# Nanobody substitutions against an arsenate reductase

The target was arsenate reductase from a Porticoccaceae bacterium.

Target sequence: MTTIIYGINNCDSVQKAKRWLVENQIDFSFHDFRKDGLEHKLVLRWVGKIQWDLLLNRRGTTWRGIDQKIKNDIDGATIVNFLCDHPTVIKRPVLEHGDLLLVGFNEIDYMQLFK

Starting nanobody, numbered sequentially rather than by an antibody scheme: QVQLVESGGGSVQAGGSLRLSCAASGNIDEILAYGWFRQAPGKEREGVAALLTINGRTYYADSVKGRFTVSLDNAKNTVYLQMNSLKPEDTALYYCAAARGVSFSGILDAKQYQYWGQGTQVTVSA

Predicted starting complex, target first:
């Protein structure tokens, strides 16, 4: 079963997640979606696994800088394009383990998934 | 894309030392492991040493434990292999490799590594 972590390498929560996985000897790979890009098919897979609004970091400067008209138009039909256009609004990290998806780093959630 | 360039190979008498360098460039922030591999004529490529980038932990083949040391200089993005007490059987083409994933059981398995240098020759005479 493959484990993939997605995010931006210099993000504190992404570094914490990577460190936790290494310390617990969990095999994984890392995808930096700012540097490697963010394909539509990947985002489609995520929104098939989790309610899409749970992926949004509404507290960050990226979110605050987006036009309110654009934010009002976000729905199930537009979310994939929106996330691909603004990848830094995505909560980090996204962890994909088989069919399961975790958003953000929470040590209890990680222990529960891998124990 | 990740580029790896090895240097520091050469000829040395048994008991001598060499230090190999591997300069890494490109999208290196995503690299989770660096490895050193070697291939002697007529043999398969074998893992020699590996280093995890997140915590600096190192791994060694039994044949080189206590003699070889792998290290990483993050400021220079350069991986080193310090080879001491060299033996004729260490004669090989040495490759630097990098991986975007970690498999702990396969950390010395060439199949885990996606990026490779061209290699640098080490020759140890009796």
């Amino acid at each position: 079963m493959t484990t993939i972590i997605y995010g931006i390498n210099n993000c504190d929560s992404v570094q914490k997640a990577k460190r936790w996985l290494v310390e617990n000897q969990i095999d994984f790979s890392f995808h930096d979606f700012r540097k490697d890009g963010l394909e539509h098919k990947l985002v489609l897979r995520w929104v098939g696994k989790i309610q899409w609004d749970l992926l949004l970091n509404r507290r960050g400067t990226t979110w605050r800088g987006i036009d309110q008209k654009i934010k009002n138009d976000i729905d199930g039909a537009t979310i994939v394009n929106f996330l691909c256009d603004h990848p830094t609004v995505i909560k980090r990290p996204v962890l994909e383990h088989g069919d399961l998806l975790l958003v953000g780093f929470n040590e209890i959630d990680y222990m529960q998934l891998f124990k | 894309q990740v580029q790896l360039v090895e240097s520091g190979g050469g000829s040395v008498q048994a008991g001598g030392s060499l230090r190999l360098s591997c300069a890494a460039s490109g999208n290196i922030d995503e690299i989770l492991a660096y490895g050193w591999f070697r291939q002697a004529p007529g043999k398969e490529r074998e893992g020699v040493a590996a280093l995890l980038t997140i915590n600096g932990r190192t791994y060694y083949a039994d044949s080189v434990k206590g003699r070889f040391t792998v290290s990483l200089d993050n400021a220079k993005n350069t991986v080193y292999l310090q080879m001491n007490s060299l033996k004729p059987e260490d004669t090989a083409l040495y490759y630097c490799a990098a991986a975007r994933g970690v498999s702990f059981s396969g950390i010395l398995d060439a199949k885990q590594y996606q990026y490779w240098g061209q290699g640098t020759q080490v020759t140890v005479s009796a």

All structures and outcomes here were computed, and none was measured in a laboratory.

## Trial 1: L52→Y and V102→A

Combining L52→Y in CDR2 with V102→A in CDR3 gave a predicted loss. Neither this variant nor the starting nanobody could be placed reliably on the target, so contacts offered no explanation. The starting sequence remained the working design.

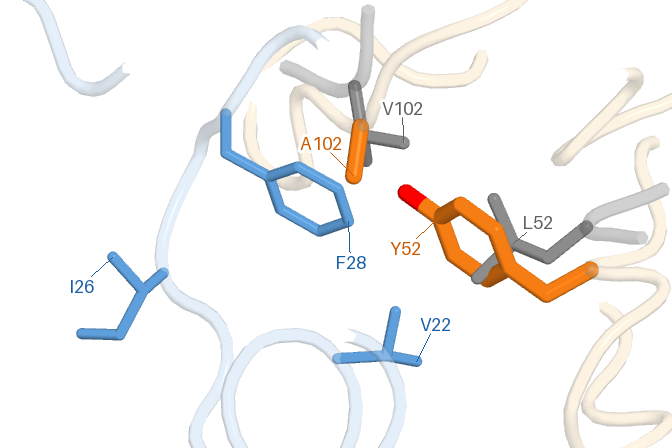
L52→Y and V102→A with target V22, I26 and F28, showing old side chains in gray, new ones in orange and target residues in blue. These views use one predicted model apiece and draw its polar contacts as dashes; the discussion ignores those that don't recur across predictions.

## Trial 2: F104→L

F104→L in CDR3 was predicted to diminish binding and was dropped. Leucine kept the position hydrophobic without the aromatic ring, but the binding mode was still too uncertain to show what the ring had contributed.

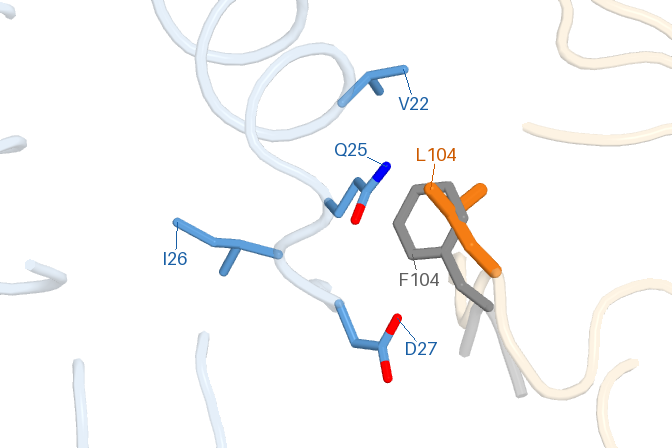
F104→L with target V22, Q25, I26 and D27.

## Trial 3: L32→S

The CDR1 substitution L32→S was expected to reduce affinity. A small polar side chain replaced a hydrophobic one, again with no dependable model of the interface. Leucine stayed.

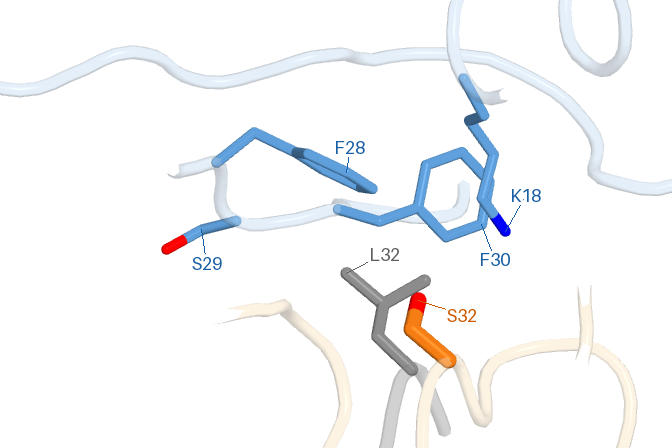
L32→S with target K18, F28, S29 and F30.

## Trial 4: V102→I

V102→I was predicted to stabilize the complex and entered the working design. A credible binding mode now appeared, with binder I102 resting against target F28 and the two residues hydrogen-bonded backbone to backbone. F28 lies in a strand, and an exposed strand edge offers backbone partners to an extended loop. Isoleucine retained valine's strand-friendly branching, and its extra carbon may have improved the fit against the ring.

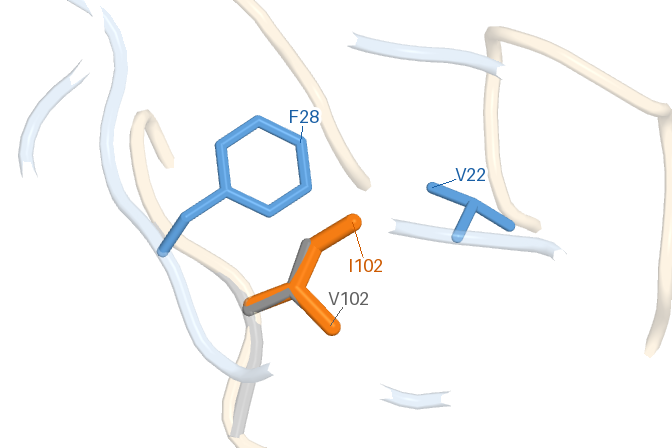
V102→I with target V22 and F28.

## Trial 5: E30→Q and F104→W

Together, E30→Q in CDR1 and F104→W left predicted binding about the same. Glutamine replaced a like-charge approach to target D36 with a hydrogen bond. Binder F104 had lain against target V22, Q25 and I26 and hydrogen-bonded through its backbone to D27. Tryptophan kept these contacts, adding packing on D27 and a hydrogen bond to the I26 backbone.

Meanwhile, binder D29 came near the similarly charged target D32, possibly offsetting any benefit. Neither substitution was kept.

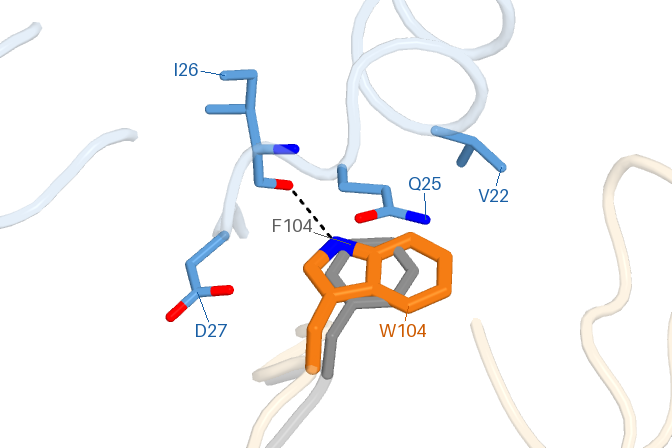
F104→W with target V22, Q25, I26 and D27.

## Trial 6: E30→D

On its own, E30→D produced a predicted gain and was carried forward. The shorter acid remained near target D36 but now packed against target N9 and F30. This closer fit apparently outweighed the loss of binder D29's packing on N9 and of a salt bridge between binder R100 and D36.

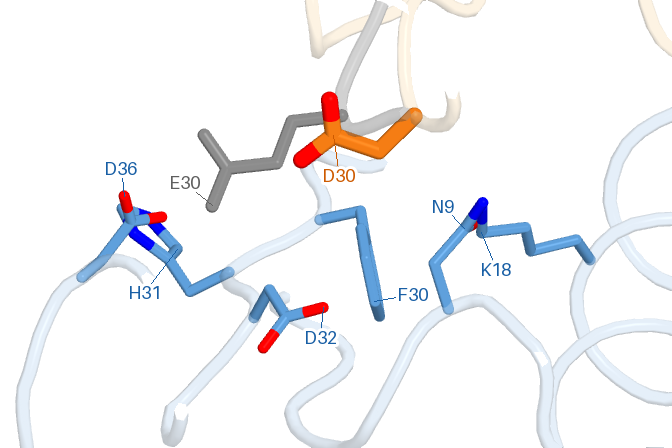
E30→D with target N9, K18, F30, H31, D32 and D36.

## Trial 7: R100→Q

R100→Q in CDR3 was predicted to destabilize the complex, so arginine was retained. Its backbone had paired with that of target F30, whereas the glutamine variant had no reliable placement. Glutamine could offer the same backbone groups, which suggested that positive charge near the acidic target D36 mattered even without a steady salt bridge.

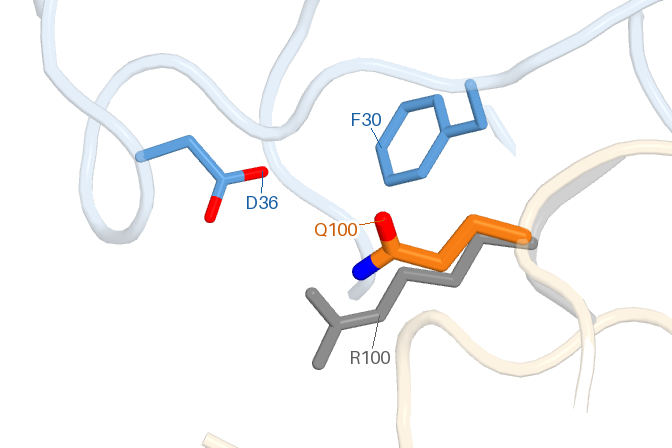
R100→Q with target F30 and D36.

## Trial 8: D29→Y

A predicted loss followed D29→Y in CDR1, and the working design was unchanged. The aspartate's backbone had hydrogen-bonded to target N9, in a loop. With tyrosine, the whole binding mode became uncertain, leaving it unclear whether added bulk or lost charge was responsible.

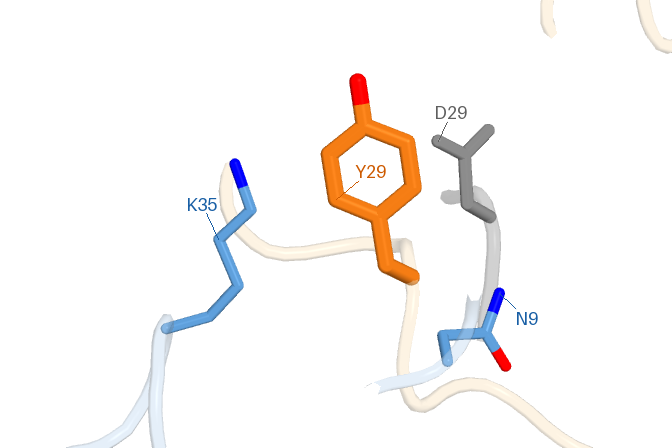
D29→Y with target N9 and K35.

## Trial 9: S103→R

S103→R in CDR3 made little difference to expected affinity and was not adopted. Serine had only grazed target D27. Arginine packed against it without forming a salt bridge, while binder I54 lost its packing on target K18. Bringing opposite charges together thus gave no evident advantage.

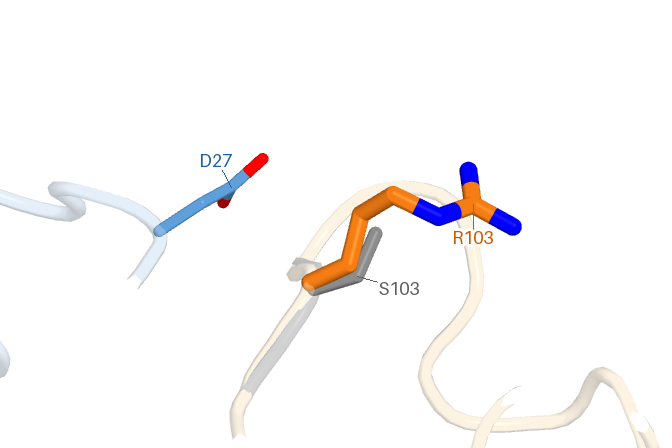
S103→R with target D27.

## Trial 10: S103→E and F104→P

The pair S103→E and F104→P was predicted to diminish binding severely and was discarded. No trustworthy arrangement remained. Glutamate would have put a negative charge beside target D27. Proline removed the ring that had covered target V22, Q25 and I26, and it lacked the backbone NH available for bonding to D27. Either substitution could have done the damage.

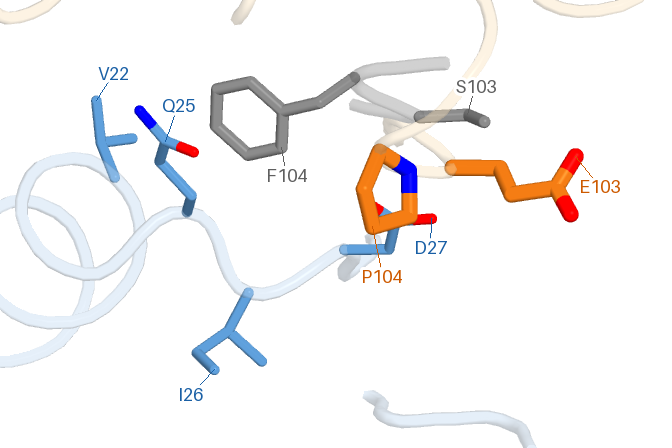
S103→E and F104→P, laid onto the earlier design's pose, with target V22, Q25, I26 and D27.

## Trial 11: D29→M

D29→M was expected to reduce affinity and was set aside. The backbone hydrogen bond to target N9 survived, pointing to the side chain as the difference. A neutral, hydrophobic methionine probably suited the neighborhood of target K35 less well than an acid did.

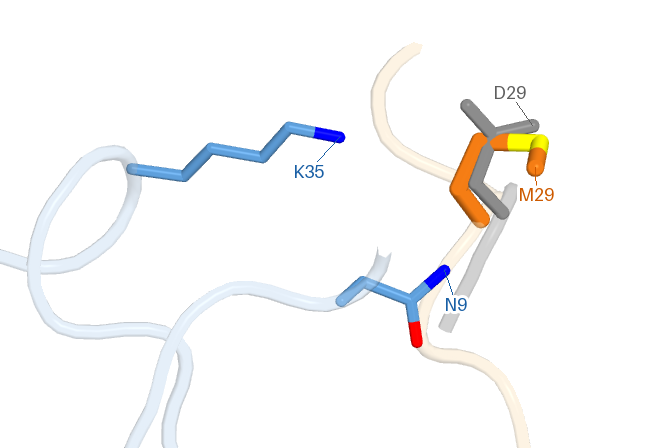
D29→M with target N9 and K35.

## Trial 12: D29→T

D29→T gave a predicted loss, and aspartate stayed. Threonine preserved the backbone bond to target N9 and even added a hydrogen bond to target K35. Since tyrosine, methionine and threonine differed widely in shape but were all neutral, the missing negative charge was a plausible common cause.

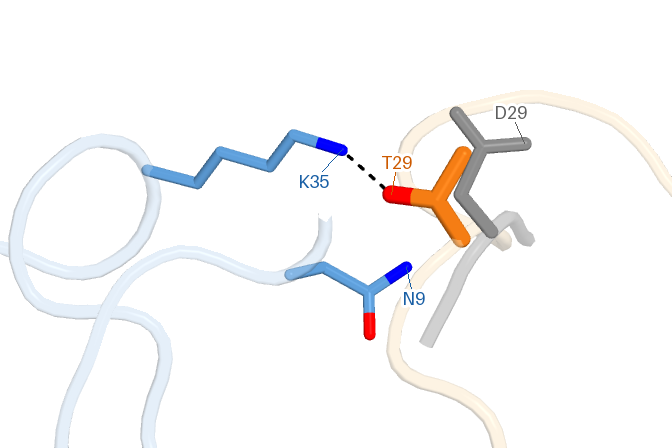
D29→T with target N9 and K35.

## Trial 13: R100→K and K111→S

R100→K with K111→S, both in CDR3, was predicted to boost binding, and both joined the working design. Lysine preserved the positive charge and the backbone pairing with target F30. Binder position 111 had no persistent target contact before or after, but binder S103 gained a hydrogen bond to target D27. The loop may have settled more favorably, though neither substitution could be credited alone.

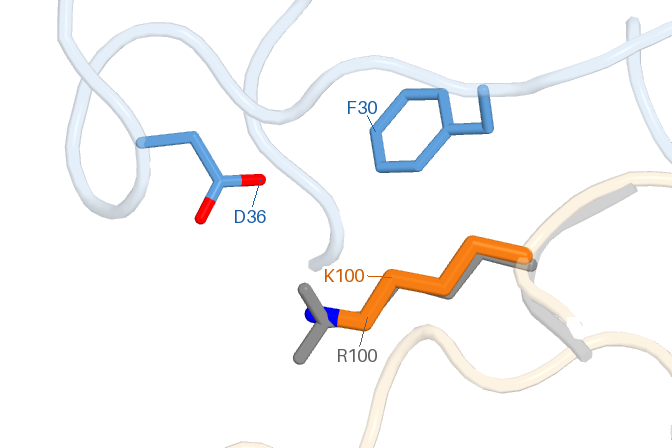
R100→K with target F30 and D36.

## Trial 14: L32→N

L32→N was predicted to destabilize the complex greatly and was rejected. Leucine had packed against target K18 and F28. Asparagine still touched F28 but hydrogen-bonded to K18 instead. Binder K100 gained a salt bridge to target D36 while losing its backbone pairing with target F30.

The new polar contacts seemed a poor exchange for that pairing and leucine's hydrophobic surface. Together with the serine result, this suggested that binder position 32 needed a nonpolar side chain.

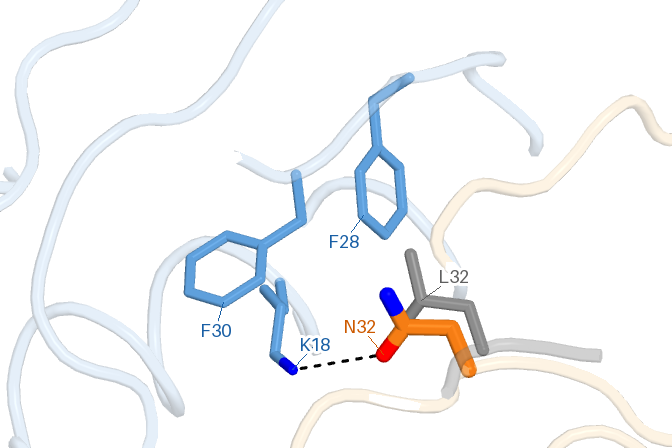
L32→N with target K18, F28 and F30.

## Trial 15: L52→I and I54→L

The CDR2 substitutions L52→I and I54→L were expected to enhance affinity and were both kept. Binder position 52 only brushed target V22 with either residue. Binder I54 had lain against K18, R19 and V22 on a target helix, whereas L54 packed on K18 alone. Hydrophobicity was conserved and only branching changed, and the reduced contact did not explain the predicted gain.

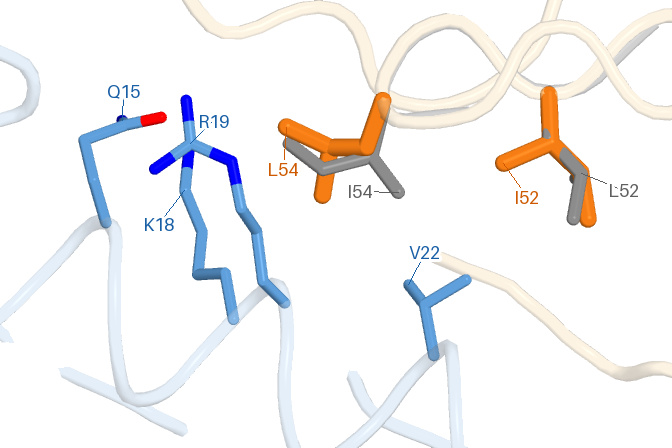
L52→I and I54→L with target Q15, K18, R19 and V22.

## Trial 16: D109→K and Q112→K

Introducing D109→K and Q112→K into CDR3 brought a predicted gain, and the pair was carried forward. Neither position made lasting contact with the target before or after. The added positive charge may have acted at a distance or altered the loop's conformation, but the contacts could not say.

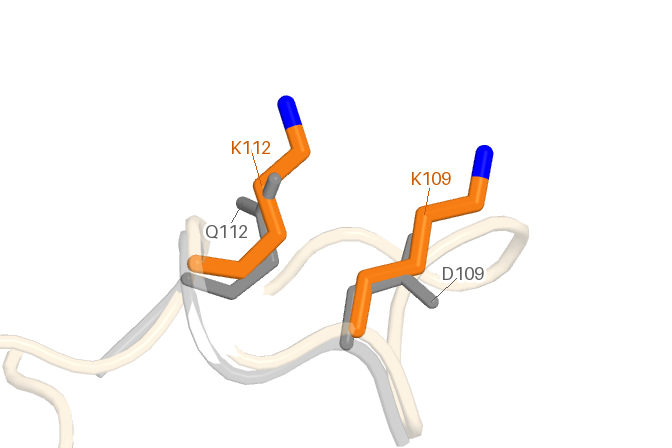
D109→K and Q112→K, with no target residue close enough to be drawn.

## Trial 17: I102→F

I102→F caused a large predicted loss, so isoleucine remained. Phenylalanine kept both the packing and the backbone bond with target F28 and reached further, to target V22, Q25 and I26. That surface, however, was already occupied by binder F104, which lost its contact with V22. Binder D30 moved away from target D36, and binder K100 lost its backbone pairing with target F30. The larger ring probably crowded its neighbor and pulled the loop off the strand.

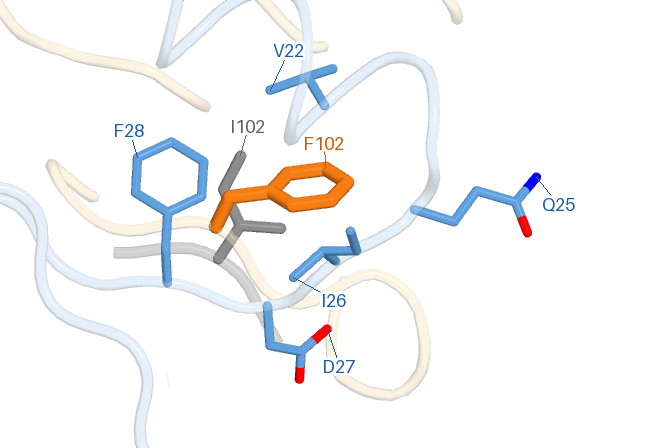
I102→F with target V22, Q25, I26, D27 and F28.

## The resulting design

The best design overall was the one established in trial 16, carrying E30→D, L52→I, I54→L, R100→K, V102→I, D109→K, K111→S and Q112→K. It was predicted to bind far better than the starting nanobody, through a confidently modelled interface.

Final sequence: QVQLVESGGGSVQAGGSLRLSCAASGNIDDILAYGWFRQAPGKEREGVAALITLNGRTYYADSVKGRFTVSLDNAKNTVYLQMNSLKPEDTALYYCAAAKGISFSGILKASKYQYWGQGTQVTVSA

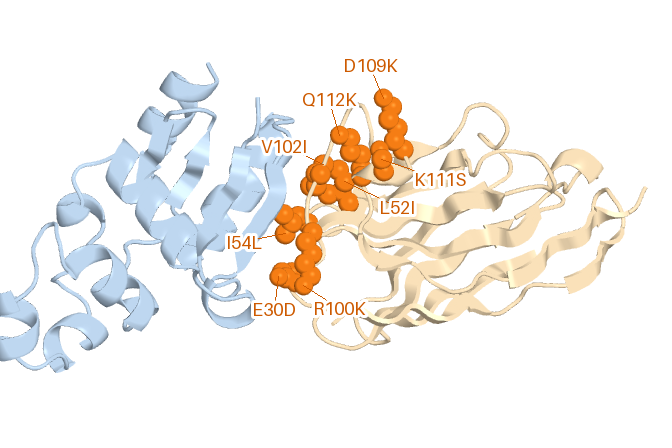
The whole final complex, with the target in pale blue, the binder in pale orange and side chains that differ from the start as orange spheres.

## What the target wants from a binder

The predictions favored a CDR3 lying along the target strand, with binder positions 100 and 102 paired by backbone to target F30 and F28. Position 100 did best with a positive side chain, and position 102 with isoleucine, which covered F28 without crowding its neighbors. Serine sufficed at 103 to hydrogen-bond to target D27. An aromatic residue at 104 suited the patch formed by target V22, Q25, I26 and D27.

In CDR1, the models preferred aspartate at 29, which finally formed a salt bridge to target K35 alongside its backbone bond to N9. They also preferred aspartate at 30, against target N9 and F30, and leucine at 32, against target F28. In CDR2, aliphatic residues fared well, with L54 resting on target K18.

The predictions argued against neutral residues at binder positions 29 and 100, polar ones at 32, an aromatic ring at 102, and the glutamate–proline pair at 103 and 104. Above all, they disfavored gaining side-chain contacts at the expense of backbone pairing with the target strand.